Side-chain swaps in a nanobody designed against nitrogen regulation protein NR(I)

The target is bacterial nitrogen regulation protein NR(I): MMKPLKILIVEDEAAIRRAMQRMLSRMGHEILLAANGEEAAQLLRSHTPDVILMDLRMPGMPGETLYHLIAGQYPKLKSRVIVMTGDPEAEEHYEWLELNQLPVLMKPFEFSQLEALLRALFAGQEEQEQQDNHQG

The starting nanobody, numbered sequentially along its chain: EVQLVESGGGLVQPGGSLRLSCVGSGRFSGWLEQGWYRQAPGQEPEFLARIVLNGVTDYADSVKGRFTISRDLAKSTVYLQMDYLKPEDTAVYYCNAEDPGRGLDAWGQGTQVTVSS

Predicted structure:
Amino acid sequence: MMKPLKILIVEDEAAIRRAMQRMLSRMGHEILLAANGEEAAQLLRSHTPDVILMDLRMPGMPGETLYHLIAGQYPKLKSRVIVMTGDPEAEEHYEWLELNQLPVLMKPFEFSQLEALLRALFAGQEEQEQQDNHQG
Amino acid sequence: EVQLVESGGGLVQPGGSLRLSCVGSGRFSGWLEQGWYRQAPGQEPEFLARIVLNGVTDYADSVKGRFTISRDLAKSTVYLQMDYLKPEDTAVYYCNAEDPGRGLDAWGQGTQVTVSS
């Protein structure tokens, strides 16, 4: 089955953020929460998530700006970002999404859709024992 | 609005090779799974190969070792290299792309491959 992941959620609405945390924790994942791009950037200095779920439209730092910070400073995470948006085909976003080849989770979404995205991003990976893959 | 167009099919002798291309256009970004299927007359469609966003590939046993899926993200193109072709490989070949985050599933119109001496 899918291995437990460390997931950073960047979402400015507290109720949504908490609901996602509860559902993903029930699936066995470890959750980091950021209410905005600045908090996300701070967490990334001391944590290494496996995947980042980020809202594209947020007050303050836009999601596009956060992504470019991630891609520039944490290149291994460049391909591990899922963008959450209500309209991925809106003119202001679609070209950027195409250029960066990012998976999109269209709001409103069922958790089965998120599960499918996570499975696709981590296909071929199996649960691993602790100790840096030194299992036999 | 997403369109997939296959090309590269044709007539080839047994033992020969072909390379199929599938070009995506429109809003073709962030798609998680791309693959190839085929359908011979009077038969159900058959899965052949897929490649997911992280690059992991999966093949049907019937083509493993003979067919190779690959892609060029900059050109929005997925390829199927087919080697050691046999008459039973004769079919219409289709490419497919899935985007579960948007609930979308796109298919091309198909390209004919005929393996005959």
């Amino acid at each position: 089955m899918m291995k437990p992941l460390k997931i950073l959620i960047v979402e400015d609405e507290a109720a949504i953020r908490r609901a996602m945390q509860r559902m993903l924790s029930r699936m066995g994942h470890e959750i980091l929460l950021a209410a905005n791009g600045e908090e996300a950037a701070q967490l990334l200095r001391s944590h290494t998530p496996d995947v980042i779920l980020m809202d594209l439209r947020m007050p303050g730092m836009p999601g596009e700006t956060l992504y470019h910070l991630i891609a520039g400073q944490y290149p291994k995470l460049k391909s591990r970002v899922i963008v959450m948006t209500g309209d991925p085909e809106a003119e202001e976003h679609y070209e950027w999404l195409e250029l960066n080849q990012l998976p999109v989770l269209m709001k409103p979404f069922e958790f089965s859709q998120l599960e499918a995205l996570l499975r696709a991003l981590f296909a071929g990976q199996e649960e691993q024992e602790q100790q840096d893959n030194h299992q036999g | 609005e997403v369109q997939l167009v296959e090309s590269g099919g044709g007539l080839v002798q047994p033992g020969g090779s072909l390379r199929l291309s599938c070009v995506g256009s429109g809003r073709f970004s962030g798609w998680l799974e791309q693959g190839w299927y085929r359908q011979a007359p009077g038969q159900e469609p058959e899965f052949l190969a897929r490649i997911v966003l992280n690059g992991v590939t999966d093949y049907a046993d019937s083509v493993k070792g003979r067919f190779t899926i690959s892609r060029d993200l900059a050109k929005s193109t997925v390829y199927l290299q087919m080697d050691y072709l046999k008459p039973e490989d004769t079919a219409v070949y289709y490419c497919n792309a899935e985007d579960p985050g948007r609930g979308l599933d796109a298919w091309g119109q198909g390209t004919q491959v005929t393996v005959s001496s």

All structures and binding outcomes here are computed rather than measured.

Each round alters the template, the best binder so far, and the first makes the swap p.Asn54Tyr in CDR2. Asn54 rests on target Leu121 and hydrogen-bonds to the backbone of Leu121 and Ala123. The modeled complex suggests that the swap loosens binding, and it is dropped. No reliable pose emerges, perhaps because, in this setting, the ring cannot replace the small amide's bonds.

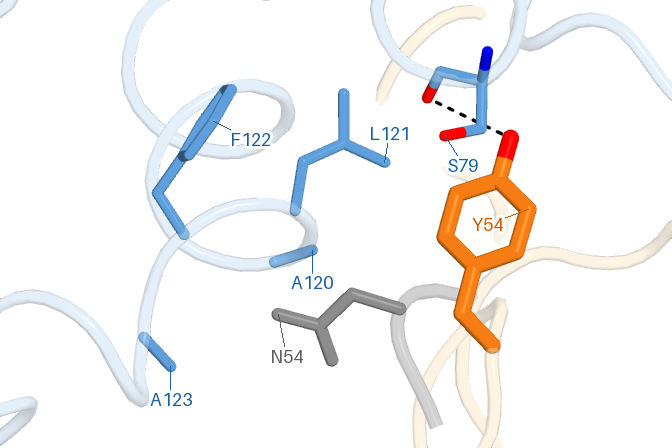
The p.Asn54Tyr swap near target Leu121 and Ala123, with the old side chain gray, the new one orange and target residues blue. Throughout, dashed lines are the polar contacts of just the one model drawn; the description keeps to bonds found in a majority of the models.

Round 2 combines p.Leu32Thr, p.Asn54Tyr and p.Val56Ala. In CDR1, Leu32 lies against target helix residues Leu117 and Ala120; Asn54 bonds as before, and Val56 grazes target Ala123. The predicted call is worse, so the template stays. The pose is uncertain, and since the tyrosine alone also fares worse, the other swaps cannot be judged.

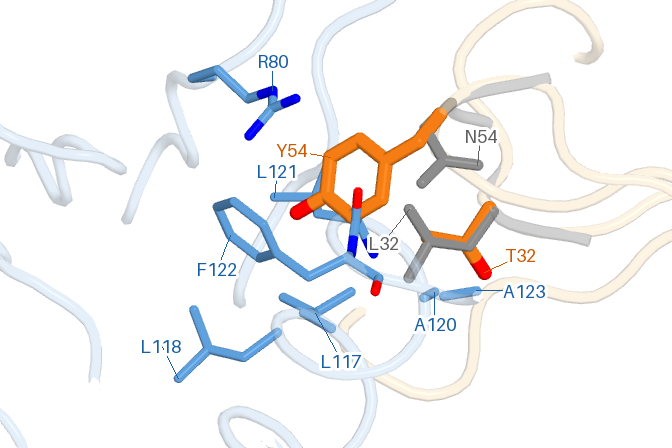
The p.Asn54Tyr and p.Leu32Thr swaps near target Leu117, Ala120 and Leu121.

Round 3 makes p.Gly30Lys, p.Leu32Phe and p.Gly101Tyr. Gly30 skims the target loop from Gln101 to Pro103, and Leu32 meets the helix. In CDR3, Gly101 hydrogen-bonds through its backbone to target Gln113 and the backbone of Met106. As a result of these swaps, predicted affinity decreases, and none is kept. No pose is dependable; all three add bulk, so crowding is plausible.

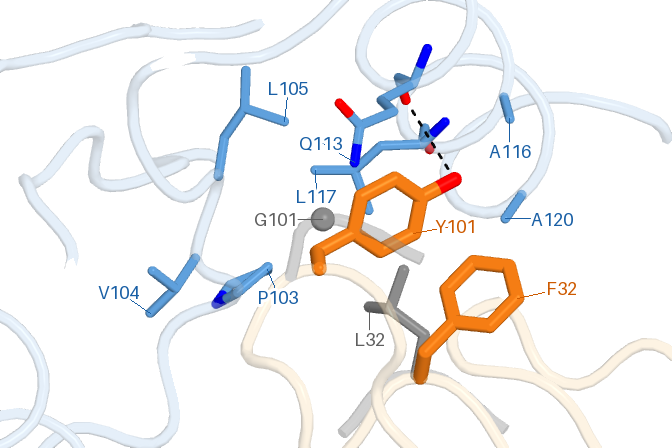
The p.Gly101Tyr and p.Leu32Phe swaps near target Val104, Gln113 and Leu117.

Round 4 brings together p.Val52Arg, p.Asn54Tyr and p.Gly103Arg. Val52 in CDR2 only brushes target Ala120 and Ala123, Asn54 bonds to the target backbone, and Gly103 in CDR3 just reaches Gln113. Once they are made, the binder is expected to grip more tightly, and this becomes the template. In a shifted pose, Arg52 hydrogen-bonds to the backbone of target Ala120, Arg103 bonds to that of Pro108 and leans on Gln113, and Tyr54 covers Ser79 and Leu121. Binder Gly101 loses its Gln113 bond. The long arginines probably bridge gaps and may help accommodate the tyrosine, though neither is tested alone.

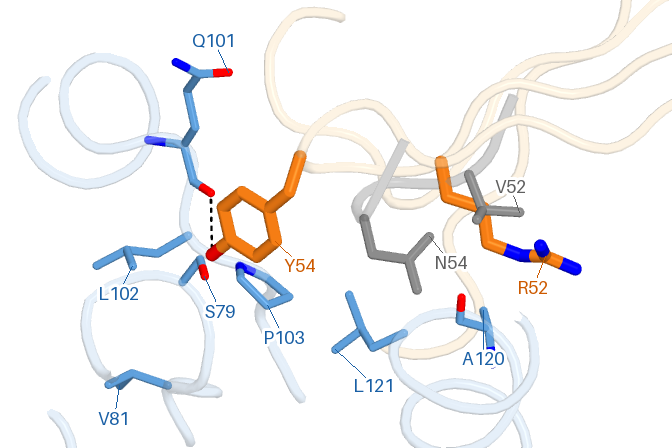
The p.Asn54Tyr and p.Val52Arg swaps near target Ser79, Ala120 and Leu121.

Round 5 tries p.Leu32Thr alone, where the leucine now contacts target Leu117, Ala120 and Leu121. This swap within the binding region is predicted to disfavor binding strongly and is set aside. No credible pose remains. A shorter, more polar side chain may cover this oily patch poorly, at least with the rest of this template unchanged.

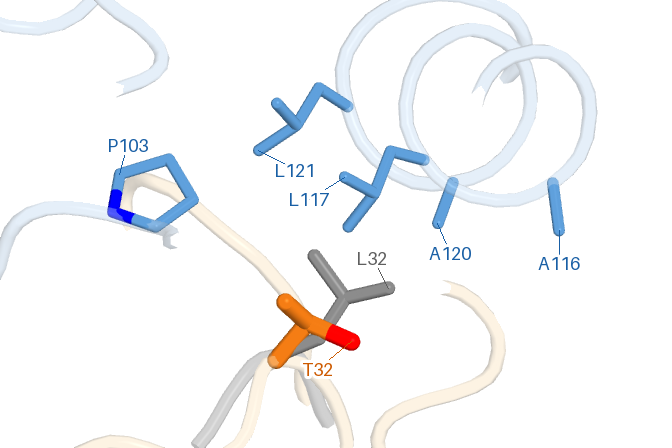
The p.Leu32Thr swap near target Leu117, Ala120 and Leu121.

Round 6 pairs p.Leu32Thr with p.Val56Ala. Leu32 touches the same patch, while Val56 has no lasting target contact. The modeled complex suggests that the pair tightens binding, and both are carried forward. Thr32 sits against target Ala120 and Leu121. Binder Pro100 now reaches Leu117, Gly101 regains its Gln113 bond, and Ser29 bonds to the backbone of Glu98. Only Ala56 separates this variant from the previous one, yet it has no steady contact either, so the contacts do not explain the reversal.

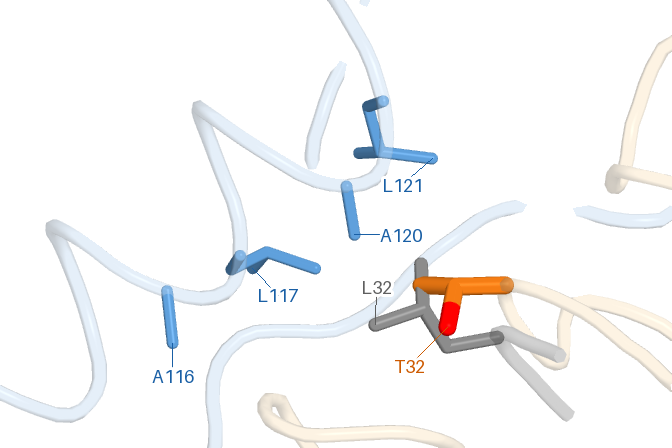
The p.Leu32Thr swap near target Ala116, Leu117, Ala120 and Leu121.

Round 7 tests p.Gly101Ile, at the glycine whose backbone bonds to target Met106 and Gln113. The predicted call is much worse, and glycine stays. The model finds no convincing pose. Pairing with a target strand requires close approach, which a branched side chain probably obstructs.

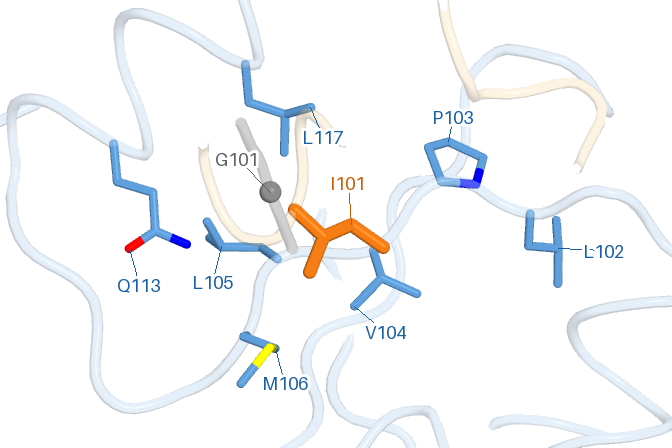
The p.Gly101Ile swap near target Leu105, Met106 and Gln113.

Round 8 makes p.Arg27Asn, p.Tyr54Leu and p.Pro100Leu. Arg27 in CDR1 lies against target Glu98, and Tyr54 touches Ser79 and bonds to its backbone. Pro100 rests on Ala116 and Leu117, with a backbone bond to Gln113. As a result of the swaps, computed affinity falls steeply, and all are dropped. Without a reliable pose, the loss cannot be traced to any one of these separate sites.

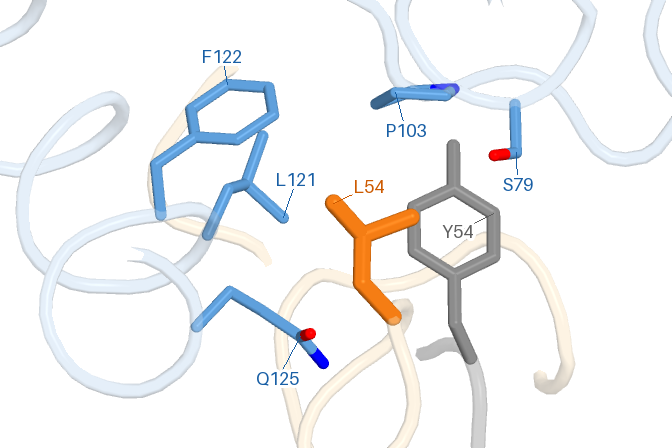
The p.Tyr54Leu swap near target Ser79, Leu121 and Phe122.

Round 9 combines p.Gly30Tyr and p.Arg102Gln. Gly30 still skims the target loop, while Arg102 in CDR3 lies on target Val104 and bonds to the backbone of Leu102. Once these are made, the binder is expected to grip far more loosely, so the template stands. The pose is unresolved; the ring may crowd the loop, or glutamine may lack arginine's reach.

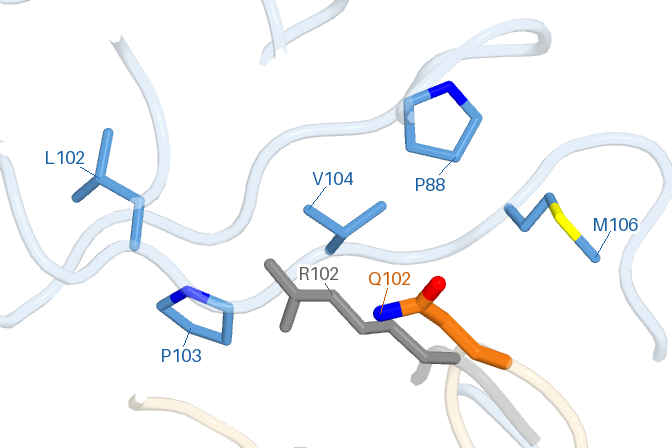
The p.Arg102Gln swap near target Leu102, Val104 and Met106.

Round 10 makes p.Pro100Phe, replacing the proline that touches target Ala116 and Leu117 and bonds to Gln113. The swap is predicted to favor binding and joins the template. Phe100 keeps those contacts and extends to Ala120, suggesting that a larger nonpolar group covers this helix face better. Binder Thr32 leaves Ala120 and Leu121, Arg52 settles on Ala123, and Tyr54 loses its Ser79 bond but reaches Arg80.

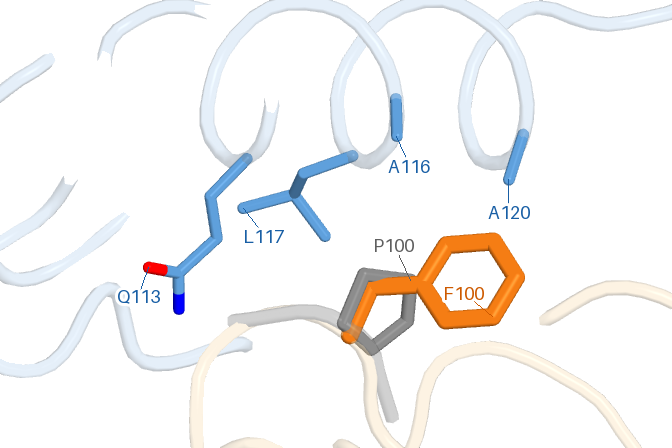
The p.Pro100Phe swap near target Gln113, Ala116, Leu117 and Ala120.

Round 11 introduces p.Arg52Ala, p.Tyr54Phe and p.Asp99Glu. Arg52 lies along target Ala120 and Ala123, Tyr54 contacts Arg80, Leu121 and Phe122, and Asp99 in CDR3 grazes Val104. The modeled complex suggests that the set loosens binding greatly, and it is discarded. No firm pose appears. Losing the arginine's reach is one possible cause, but the other swaps may contribute.

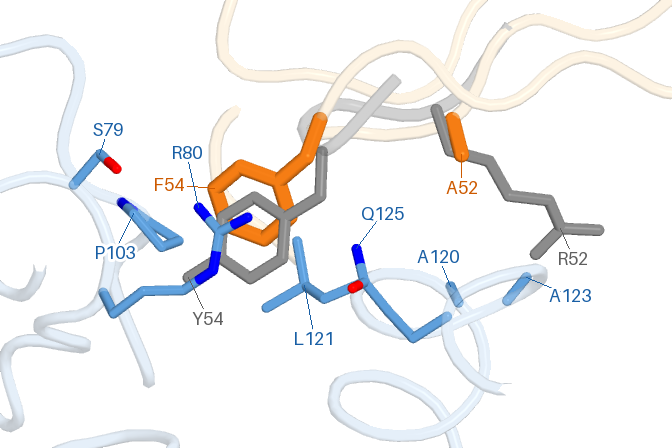
The p.Tyr54Phe and p.Arg52Ala swaps near target Arg80, Ala120, Leu121 and Ala123.

Round 12 pairs p.Arg27Ile with p.Glu33Asn. Arg27 forms a salt bridge with target Glu98, and Glu33 in CDR1 only brushes Ala120. The predicted call is much worse, and neither is kept. The pose is indeterminate. Isoleucine cannot pair with an acidic side chain, which may matter, although the effect of Asn33 is not separated.

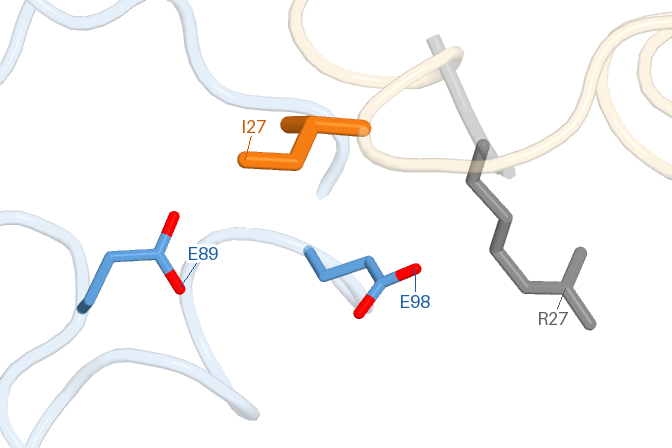
The p.Arg27Ile swap near target Glu89 and Glu98.

Round 13 tries p.Gly101Glu, where the glycine still bonds to target Met106 and Gln113. As a result, predicted affinity drops sharply, and the template is unchanged, with no trustworthy pose for the variant. Since charged glutamate and oily isoleucine both fare badly, lack of room is a likelier cause than polarity.

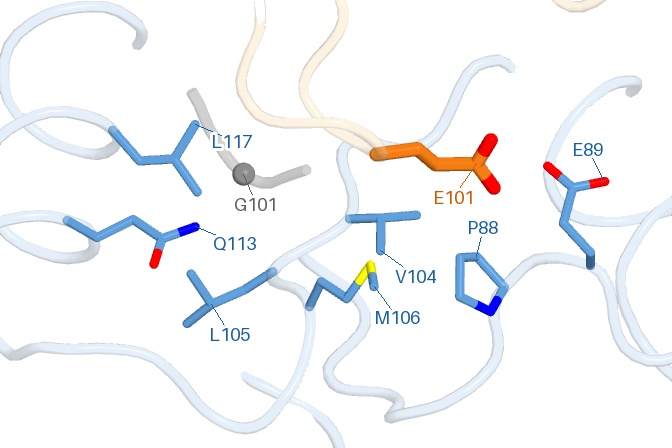
The p.Gly101Glu swap near target Val104, Met106 and Gln113.

Round 14 makes p.Arg103Ser. The arginine lies against target Gln113 and hydrogen-bonds to it. Once it is replaced, the binder is expected to grip much more loosely, so arginine stays. The model settles on no clear pose. Serine can also hydrogen-bond, but it is uncharged and probably too short to span this gap.

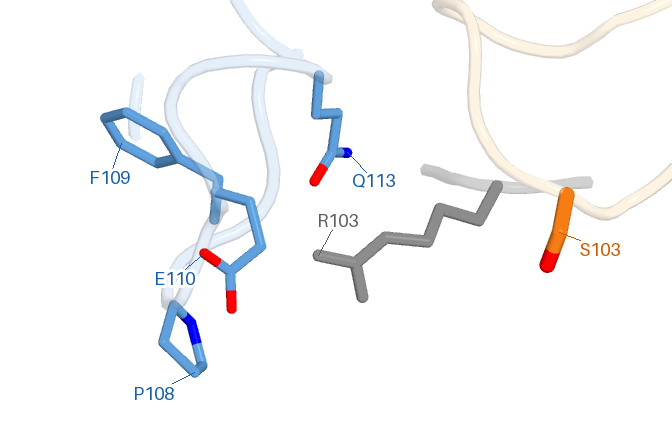
The p.Arg103Ser swap near target Pro108, Glu110 and Gln113.

Round 15 combines p.Ala56Ser, p.Gly101Val and p.Arg103His. Ala56 grazes target Ala123 and Gly124, Gly101 pairs with Met106, and both Gly101 and Arg103 bond to Gln113. These swaps are predicted to disfavor binding heavily and are dropped. No dependable pose results. Crowding at binder position 101 and lost reach at 103 would each fit the earlier single swaps.

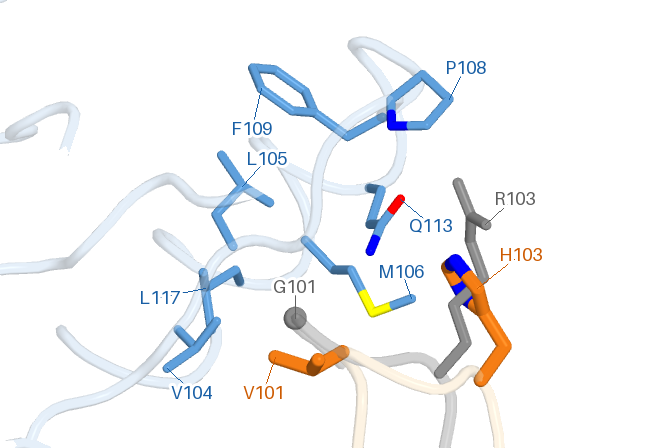
The p.Gly101Val and p.Arg103His swaps near target Met106, Pro108 and Gln113.

Round 16 makes p.Phe28Ile, p.Ser29Tyr and p.Asp105Asn. Ser29 in CDR1 touches target Gln101 and bonds to the backbone of Glu98; Phe28 and Asp105 have no persistent target contact. The modeled complex suggests tighter binding, and all three enter the template. Tyr29 spreads over target Tyr94, Leu97 and Glu98 and bonds to the backbone of Pro88. Binder Gly30 gains a backbone bond to Gln101, while Arg27 loses its Glu98 salt bridge. The broad ring is a plausible source of the gain, but Ile28 and Asn105, still without steady contacts, could act indirectly.

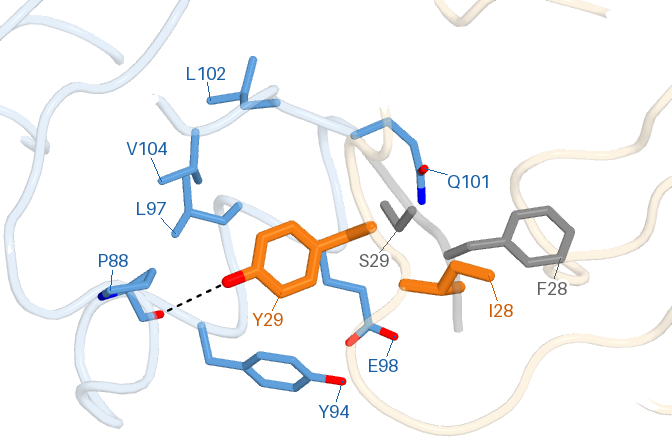
The p.Ser29Tyr and p.Phe28Ile swaps near target Pro88, Tyr94, Leu97 and Glu98.

Round 17 tests p.Phe100Ile. The phenylalanine covers target Ala116, Leu117 and Ala120, and its backbone bonds to Gln113. The predicted call is better, and isoleucine is carried forward. Ile100 retains all of these except Ala120, so the contacts alone do not account for the gain. Its shape may fit the helix more snugly, or its branching may steady the loop.

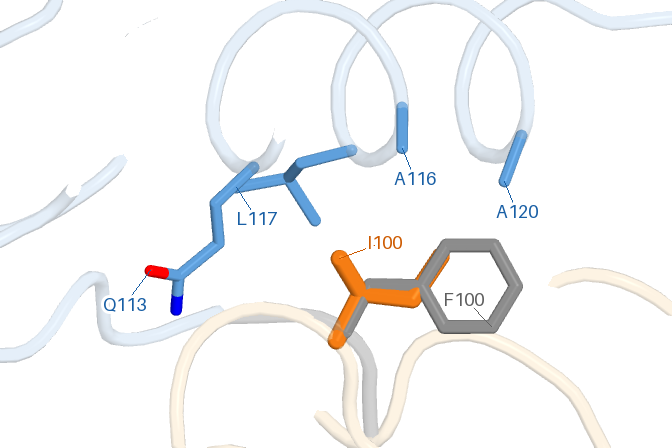
The p.Phe100Ile swap near target Gln113, Ala116, Leu117 and Ala120.

Round 18 brings together p.Gly30Ser, p.Leu53Pro and p.Asp99Tyr. Gly30 bonds through its backbone to target Gln101, Leu53 in CDR2 rests on Pro103 and Leu121, and Asp99 just reaches Val104. As a result of the swaps, computed affinity decreases sharply, and none is kept. There is no reliable pose to inspect. Proline could distort CDR2, while either of the other swaps could crowd the interface.

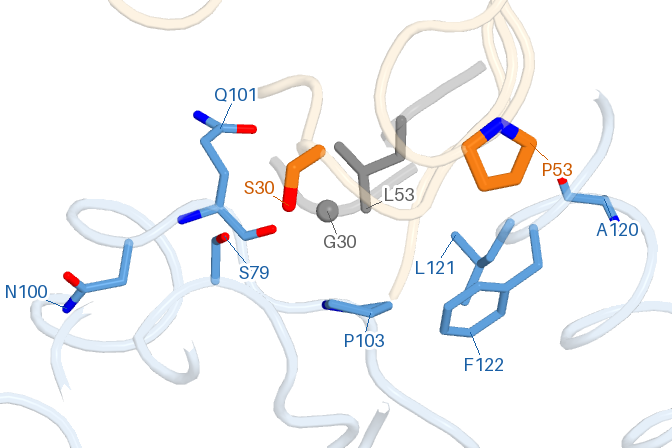
The p.Gly30Ser and p.Leu53Pro swaps near target Gln101, Pro103 and Leu121.

The best design overall is the round 17 template, which has a confidently modeled interface and is predicted to bind far better than the start: EVQLVESGGGLVQPGGSLRLSCVGSGRIYGWTEQGWYRQAPGQEPEFLARIRLYGATDYADSVKGRFTISRDLAKSTVYLQMDYLKPEDTAVYYCNAEDIGRRLNAWGQGTQVTVSS

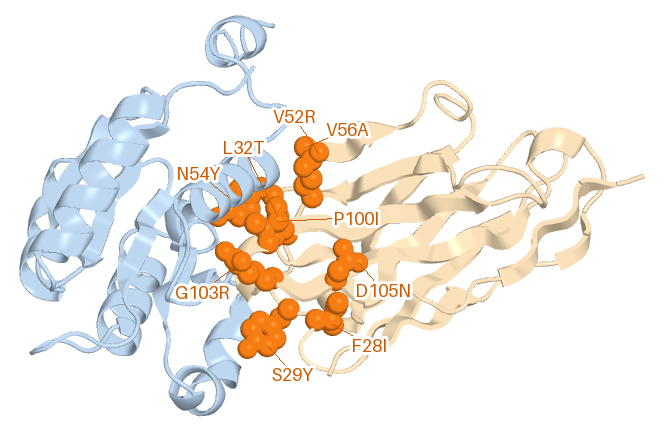
The whole final complex, with the target pale blue, the binder pale orange and side chains that differ from the start as orange spheres.

Against this target, the predictions favor a CDR3 that approaches closely. Binder position 100 suits a nonpolar side chain on target Ala116 and Leu117, with isoleucine preferred. Position 101 needs glycine, its backbone bonded to Met106 and Gln113, and position 103 favors arginine, which reaches Gln113. Binder Arg102 lies across Val104 and Met106, although its role is never tested alone.

The other loops supply contacts whose individual worth is less certain. In CDR2, the favored design places Arg52 on target Ala123, Leu53 on Pro103 and Leu121, and Tyr54 on Arg80, Leu121 and Phe122. In CDR1, Tyr29 covers target Leu97, Glu98 and Gln101, Gly30 bonds to Gln101, Thr32 touches Leu117, and Arg27 now forms its salt bridge with Glu91. Framework Leu73 also meets Gln101.

The predictions argue most clearly against adding a side chain at binder position 101 or shortening Arg103. From combined swaps only, they also discourage replacing Gly30, Arg27 or Arg52. They caution, too, against judging a swap apart from its setting: Tyr54 is favored only alongside the new arginines, and Thr32 only once Ala56 accompanies it in that background.